Editing a nanobody against a Theileria orientalis proteasome regulatory protein

The target, a proteasome regulatory protein from Theileria orientalis or possibly one domain of it: MAEILELDKKRKNIELEMEALIDYLHSDECKNVGLKGALVDNEEFPRDDIDIYAVRKARGRVTCLKNDYDKLTEEIERKLHELHSEYRKNNAV

The starting nanobody, numbered sequentially like the target: QVQLQESGGGLEQAGDSLRLSCAASGLTLDGNVMGWFRQAPGKEREFVAYIRVRNGITYYTNSVKGRFTISRDNAKNTVYLQMNSLKPEDTAVYYCARADLVVNLLQEDGEVYWGQGTQVTVSS

Co-folded model of the target and the binder:
């Protein structure tokens, strides 16, 4: 039980970091470029109205955090299944 | 099972207002985020707005900021999109969506639940 709660705390902290990065990507500083907005202008040159390196770094971090979130979710689900299975065995007649 | 049903679409004139509703029914999973997307003919579906269930924080795509307002009824599992100052470029099928993570909603990846859509047509 304590191990599952610790994993869940880590997962919640990851979610909060992802939200902060998404808020940054949607800020006026980033011109609301978000996760999918173009980093080039109509002539295919890199945009100069935003810091495209910071945007790419933030997008990359969101991807990494999403993968970590999903791995923790799988681990929590596995441990909950094990706990439920053990409880069921201990209470079977 | 989560089911999302949009309503309120129709034919409007430029400058008019329209309010869309999205009701969840069946076994509802309280996701962290609900939102609206739209798809114009021949275009990819695009994000319009979302609202975080936990704290009510909203976000809008640039083309609708100041004109559209997303809101949620605390007593119902219903989300609204108030669409003011409508433009012909707002013409699209509007879809309600729900996800556990904002990133899943925005990337349209992972577990995202979609409504069937409601048509909004704005003539000049």
């Amino acid at each position: 039980m304590a191990e599952i709660l610790e994993l869940d705390k880590k997962r919640k902290n990851i979610e909060l970091e992802m939200e902060a990065l998404i808020d940054y990507l949607h800020s006026d500083e980033c011109k609301n470029v978000g996760l999918k907005g173009a980093l080039v202008d109509n002539e295919e040159f890199p945009r100069d109205d935003i810091d495209i390196y910071a945007v790419r770094k933030a997008r990359g971090r969101v991807t990494c955090l999403k993968n970590d979130y999903d791995k923790l979710t799988e681990e929590i689900e596995r441990k909950l299944h094990e706990l439920h299975s053990e409880y069921r065995k201990n209470n079977a007649v | 099972q989560v089911q999302l049903q949009e309503s309120g679409g129709g034919l409007e004139q430029a400058g008019d207002s329209l309010r869309l509703s999205c009701a969840a029914s069946g076994l509802t999973l309280d996701g962290n985020v609900m939102g609206w997307f739209r798809q114009a003919p021949g275009k990819e579906r695009e994000f319009v707005a979302y609202i975080r269930v936990r704290n009510g924080i909203t976000y809008y795509t640039n083309s609708v900021k100041g004109r559209f307002t997303i809101s949620r009824d605390n007593a119902k599992n219903t989300v609204y999109l108030q669409m003011n100052s409508l433009k012909p470029e707002d013409t699209a099928v509007y879809y309600c969506a729900r996800a556990d993570l904002v990133v899943n909603l925005l990337q349209e990846d992972g577990e995202v639940y979609w409504g069937q859509g409601t048509q909004v047509t704005v003539s000049s």

All structures and binding outcomes here are computational predictions, and none comes from an assay.

1. The binder is modified through p.Asp100Asn and p.Asn104Asp, both in CDR3, and its predicted affinity rises. Position 100 only grazes the target's Glu15, before and after. At 104, a hydrogen bond to the target's Lys66 becomes a salt bridge. Pairing a carboxylate with this lysine plausibly helps, as might removing a negative charge near Glu15, but the effects cannot be separated. This mutant becomes the working design.

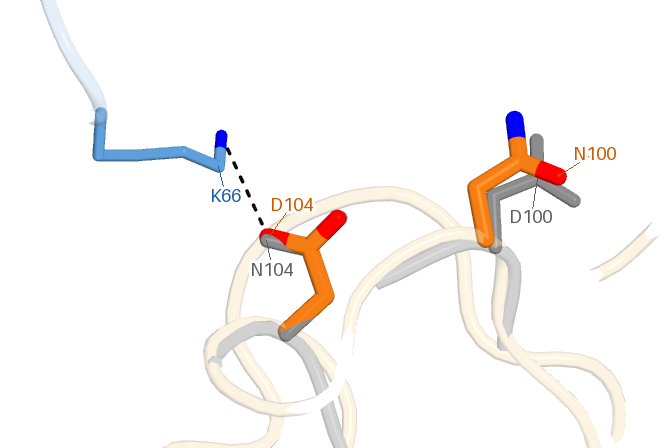
The edits p.Asn104Asp and p.Asp100Asn beside the target's Lys66, with old side chains in gray, new ones in orange and target residues in blue. Only one of the repeated predictions is pictured each time, with dashes for its possible hydrogen bonds; the text goes by what most predictions agree on, which may be fewer bonds.

2. The edit p.Tyr59Arg, in CDR2, gives what is likely a far poorer binder than the working design. The tyrosine lies against the target's His26 and Asn32 and hydrogen-bonds to the latter. Arginine keeps the His26 contact and forms a salt bridge with the target's Asp23, but lets go of the target's Asn32. The binder's own Asn32, in CDR1, also loses a hydrogen bond to the target's Glu19. A new salt bridge is thus no guarantee of improvement, and the edit is dropped.

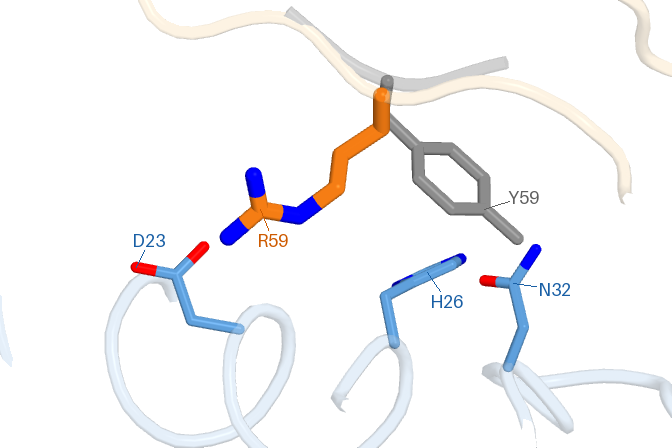
The edit p.Tyr59Arg with the target's Asp23, His26 and Asn32.

3. Once p.Arg54Tyr in CDR2 and p.Asp104Arg and p.Gln107Trp in CDR3 are made, the binder is expected to grip the target far more loosely. No reliable bound arrangement emerges. In the working design, Arg54 pairs with the target's Glu19, Asp104 with its Lys66, and Gln107 rests on its Leu35 and Lys36. The edits remove these charge pairs and put a positive group near Lys66, though none can be blamed individually. All are discarded.

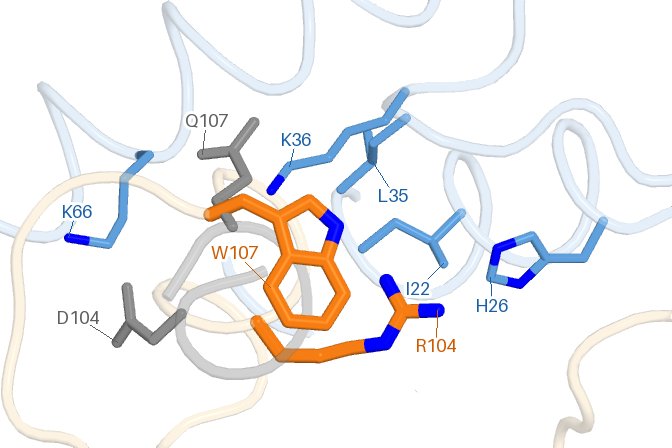
The edits p.Gln107Trp and p.Asp104Arg, laid onto the earlier design's pose, with the target's Ile22, His26, Leu35, Lys36 and Lys66.

4. For the modelled complex, p.Asp104Trp is a strongly affinity-reducing change. The mutant cannot be placed on the target with confidence. A bulky, neutral indole cannot reproduce the salt bridge to the target's Lys66, which suggests that this site suits a small polar side chain. Asp104 stays.

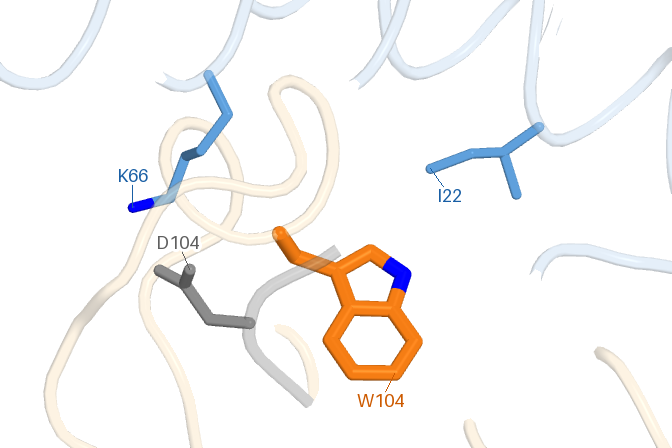
The edit p.Asp104Trp, laid onto the earlier design's pose, with the target's Ile22 and Lys66.

5. The CDR3 edit p.Leu101Tyr leaves the binder's predicted hold on the target much looser. Leucine nestles among the target's Glu15, Met18, Lys66 and Tyr69, whereas the mutant has no dependable binding position. A rigid ring may not fit this space, or its hydroxyl may be unwelcome. Leu101 is retained.

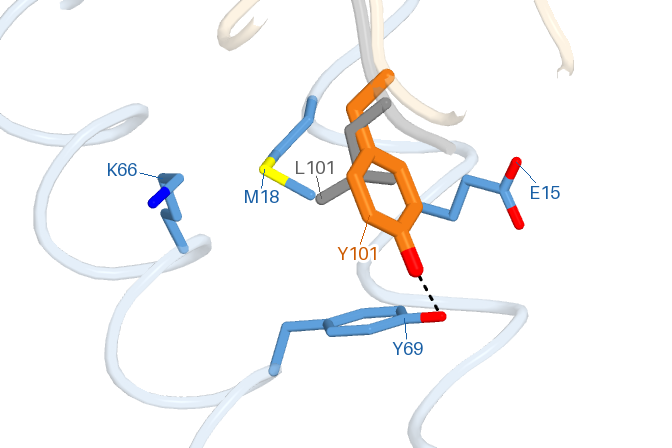
The edit p.Leu101Tyr among the target's Glu15, Met18, Lys66 and Tyr69.

6. If the binder is edited by p.Asn32Tyr and p.Gln107Pro, it is predicted to bind much less strongly. How this mutant would sit is uncertain. In the working design, the binder's Asn32 hydrogen-bonds to the target's Glu15 and Glu19, and Gln107 touches the target's Leu35 and Lys36. Tyrosine adds bulk and proline restricts the backbone, so either could be responsible. Neither is kept.

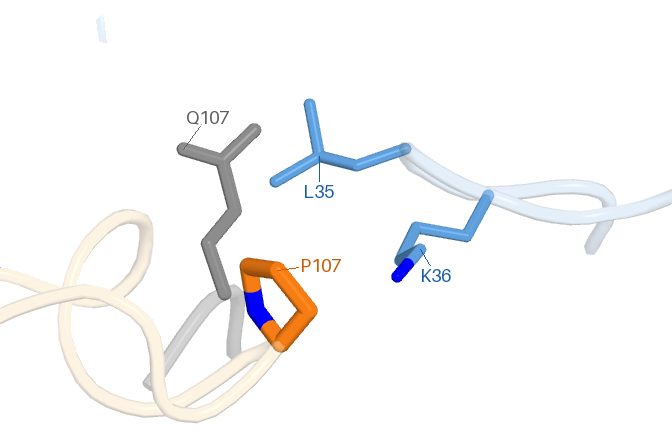
The edit p.Gln107Pro with the target's Leu35 and Lys36.

7. With p.Tyr59Asn, the binder's predicted affinity holds roughly steady. Asparagine still touches the target's His26 but not its Asn32, and the binder's Asn32 again loses its bond to the target's Glu19. Mutant 2 suffers the same losses, so they alone cannot explain its decline; arginine's length or charge is a likelier cause. The working design keeps Tyr59.

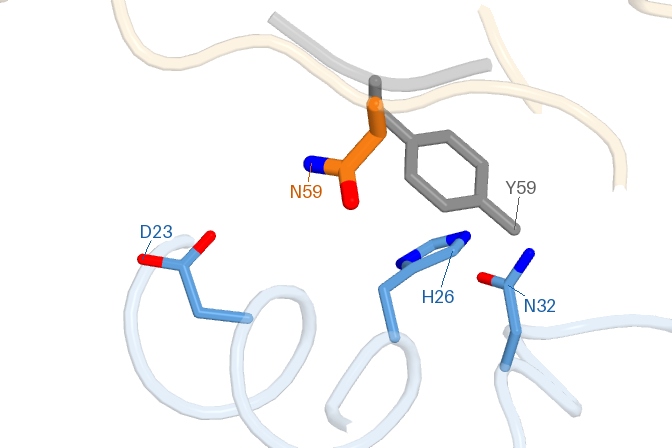
The edit p.Tyr59Asn with the target's Asp23, His26 and Asn32.

8. On its own, p.Arg54Tyr yields a binder that is likely poorer than the working design. The salt bridge to the target's Glu19 disappears, and tyrosine finds no lasting partner. The binder's Asn32 also loses its hydrogen bonds to the target's Glu15 and Glu19, so the disturbance seems to spread to CDR1. The edit is rejected.

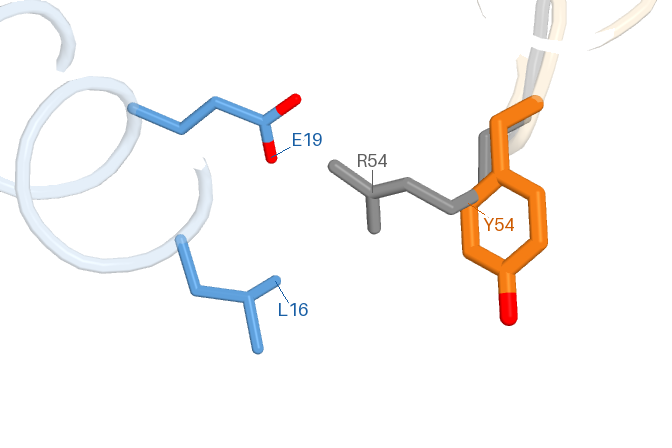
The edit p.Arg54Tyr with the target's Leu16 and Glu19.

9. Once p.Leu101Phe is made, the binder is expected to hold the target far more loosely. As with tyrosine, no trustworthy complex is obtained. Phenylalanine has no hydroxyl, so the ring itself is the probable difficulty: the space between the target's Glu15, Met18, Lys66 and Tyr69 appears better matched to a branched aliphatic group. Leucine stays.

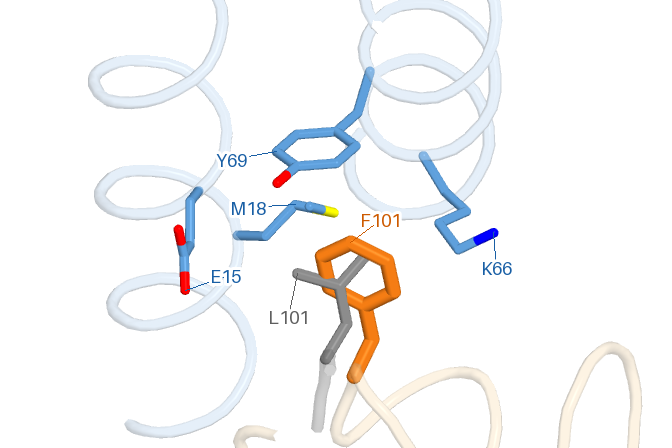
The edit p.Leu101Phe among the target's Glu15, Met18, Lys66 and Tyr69.

10. In the modelled complex, p.Arg54Ser is about affinity-neutral. Serine makes no stable contact, so the salt bridge to the target's Glu19 goes. The binder's Asn32 loses its bond to Glu19 too but, unlike in mutant 8, keeps the one to the target's Glu15. The salt bridge therefore seems dispensable in this design, depending on what replaces arginine. Arg54 remains.

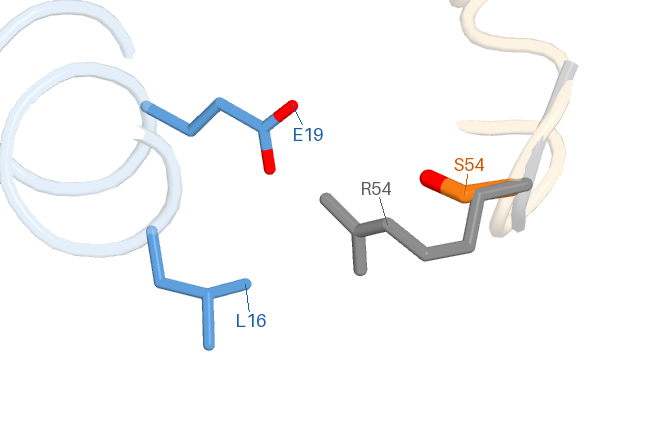
The edit p.Arg54Ser with the target's Leu16 and Glu19.

11. Together, the CDR2 edits p.Arg52His and p.Tyr59Asp leave the predicted hold much looser. The mutant has no convincing placement. Arg52 lies along the target's Glu19, hydrogen-bonds to its backbone and forms salt bridges with Glu19 and Asp23. Histidine is shorter and mostly uncharged, while aspartate at 59 brings negative charge toward this acidic helix face. Either could do the harm, and both are dropped.

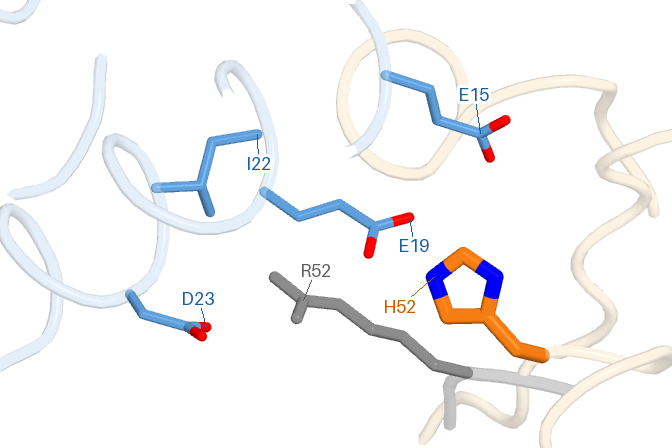
The edit p.Arg52His with the target's Glu15, Glu19, Ile22 and Asp23.

12. If the binder receives p.Ala99Ser in CDR3, it is predicted to bind more strongly. Neither residue makes steady contact with the target, and the binder's Asn32 even loses its bond to the target's Glu19. The contacts do not explain the gain, although an effect on loop shape is conceivable. Ser99 joins the working design.

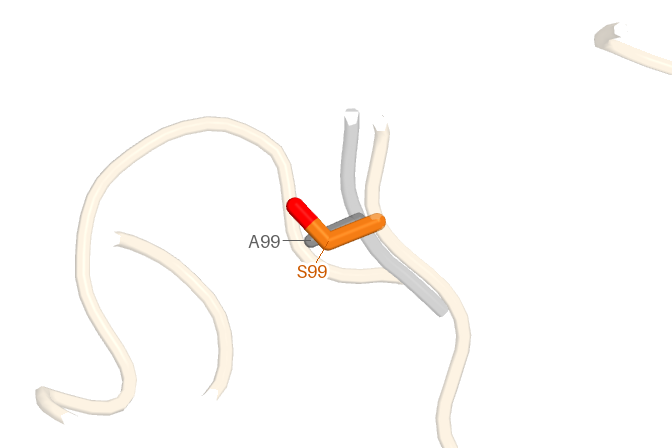
The edit p.Ala99Ser, with no target residue near enough to be drawn.

13. The binder is modified through p.Leu105Ile in CDR3, and its computed affinity falls. Neither isomer engages the target persistently, while the neighboring Leu106 gains a contact with the target's His26. The loop may shift slightly, but the contacts leave the decline unexplained. The mutant is set aside.

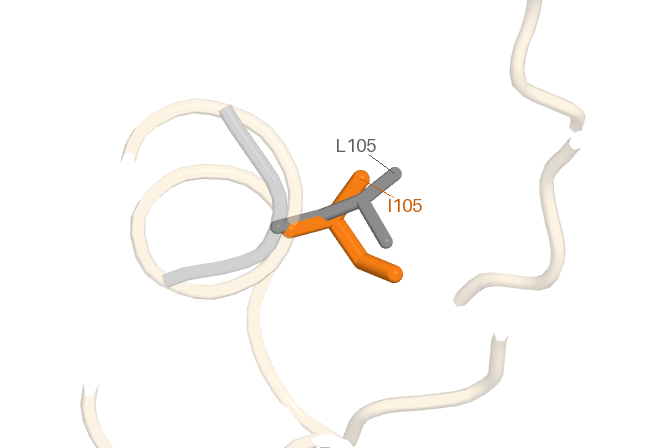
The edit p.Leu105Ile, with no target residue near enough to be drawn.

14. Combining p.Asn32Leu with p.Leu101Tyr gives what is likely a far poorer binder. No credible bound position is found. Leucine cannot make the hydrogen bond from the binder's Asn32 to the target's Glu15, but Tyr101 alone has a similar outcome in mutant 5, so little is learned about position 32. Neither edit is carried forward.

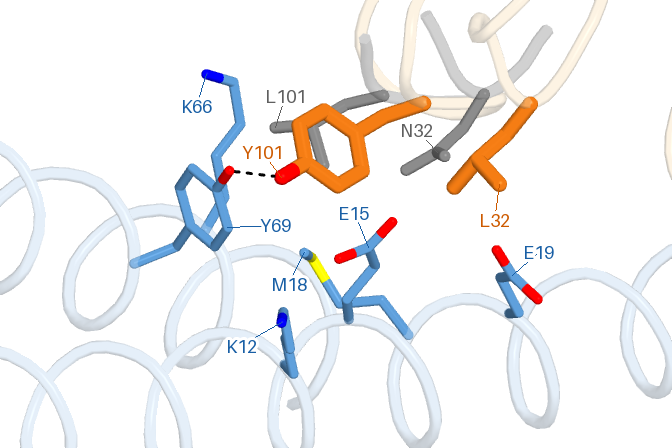
The edits p.Leu101Tyr and p.Asn32Leu with the target's Lys12, Glu15, Met18, Glu19, Lys66 and Tyr69.

15. Once the CDR3 edits p.Leu105Ile, p.Glu108Gly and p.Glu111Arg are made, the binder is expected to grip the target more tightly. None of the old residues has a steady contact, nor do Ile105 and Gly108. Arg111, however, forms salt bridges with the target's Asp70 and Glu77 and lies against its Thr73, bringing positive charge to an acidic stretch of helix. Elsewhere, the binder's Val102 gains contact with the target's Met18 and Glu19, and its Leu106 with Ile22. The binder's Leu101 and Val103 leave the target's Lys66, and framework Asn62 loses its hydrogen bond to the target's Asn32. The charge reversal is an attractive explanation, especially as Ile105 alone is unfavorable, but it is never tested separately. All three edits enter the working design.

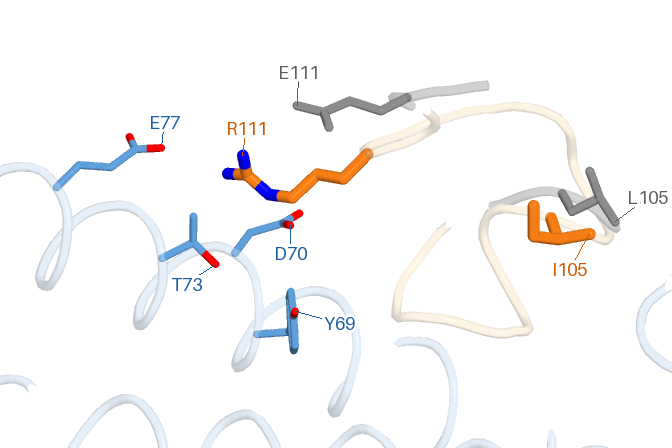
The edits p.Glu111Arg and p.Leu105Ile with the target's Tyr69, Asp70, Thr73 and Glu77.

16. For the modelled complex, p.Arg54Asn is an affinity-reducing change. Arginine here touches the target's Leu16 as well as pairing with Glu19, and asparagine does neither. The binder's Leu101 regains the target's Lys66, but Val102 and Val103 lose the target's Met18, and Arg111 its bridge to Asp70. Since serine is tolerated in an earlier design, the cost may lie in these wider shifts, or in a greater reliance on Arg54 now. Arginine stays.

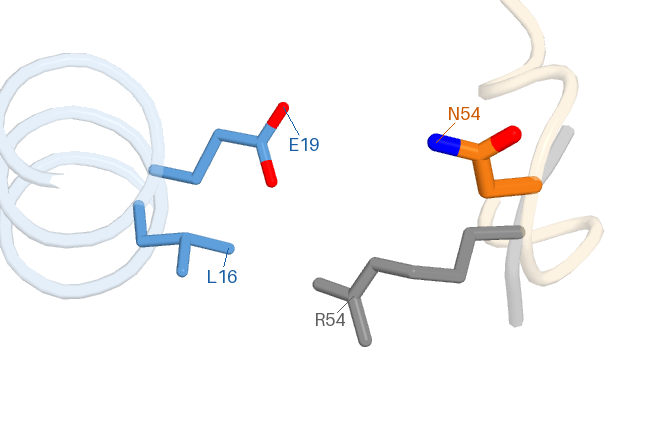
The edit p.Arg54Asn with the target's Leu16 and Glu19.

17. The edits p.Arg52Ile, p.Asn100Leu and p.Val103Leu leave the predicted hold about as it was. Ile52 still rests on the target's Glu19 but cannot keep the salt bridge to Asp23. Leu100, like asparagine, only brushes the target's Glu15 and Tyr69. Leu103 adds the target's Lys66 to the contacts with Met18 and Val62, while the binder's Gln107 loses the target's Leu35. Gains and losses may cancel, or each may be small. The working design is unchanged.

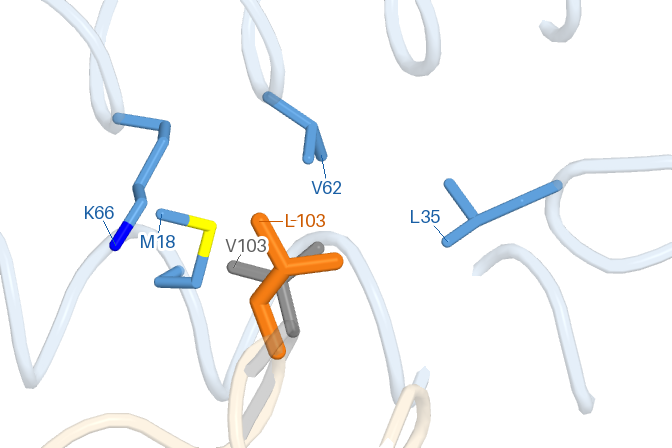
The edit p.Val103Leu with the target's Met18, Leu35, Val62 and Lys66.

The best design overall is mutant 15, which carries p.Ala99Ser, p.Asp100Asn, p.Asn104Asp, p.Leu105Ile, p.Glu108Gly and p.Glu111Arg. It is predicted to bind far better than the starting nanobody, with a confidently modelled interface.

Its sequence is: QVQLQESGGGLEQAGDSLRLSCAASGLTLDGNVMGWFRQAPGKEREFVAYIRVRNGITYYTNSVKGRFTISRDNAKNTVYLQMNSLKPEDTAVYYCARSNLVVDILQGDGRVYWGQGTQVTVSS

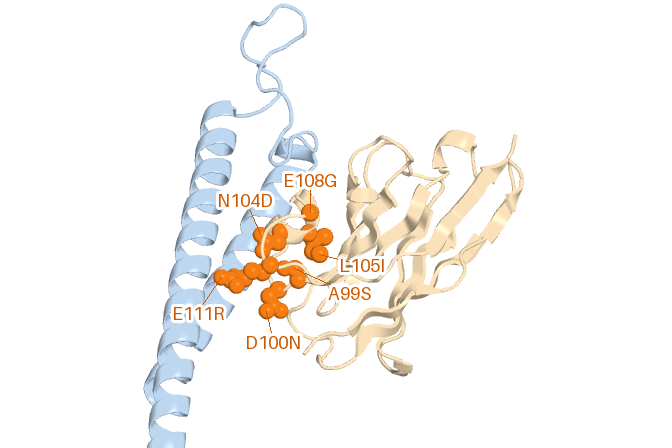
The whole final complex, with the target in pale blue, the binder in pale orange and side chains that differ from the start as orange spheres.

The predictions favor a binder that covers the target's helices with aliphatic CDR3 side chains: Leu101 on the target's Glu15 and Tyr69, Val102 on Met18, Glu19 and Ile22, Val103 on Met18 and Val62, and Leu106 on Ile22 and His26. The binder's Tyr59 meets the target's His26 and Asn32, although asparagine does about as well, and its Gln107 rests on the target's Leu35. Serine is preferred to alanine at binder position 99, for reasons the contacts do not reveal.

Around this core, the predictions favor complementary charges: aspartate at binder position 104 for the target's Lys66, and arginine at 111 for its Asp70 and Glu77, though each arrives with other edits. The binder's Arg52 and Arg54 pair with the target's Asp23 and Glu19, respectively, but each can be replaced in some settings without predicted loss. The substitutions to avoid are aromatic rings at binder position 101, tryptophan at 104, arginine at 59, tyrosine or asparagine at 54, and isoleucine at 105 on its own.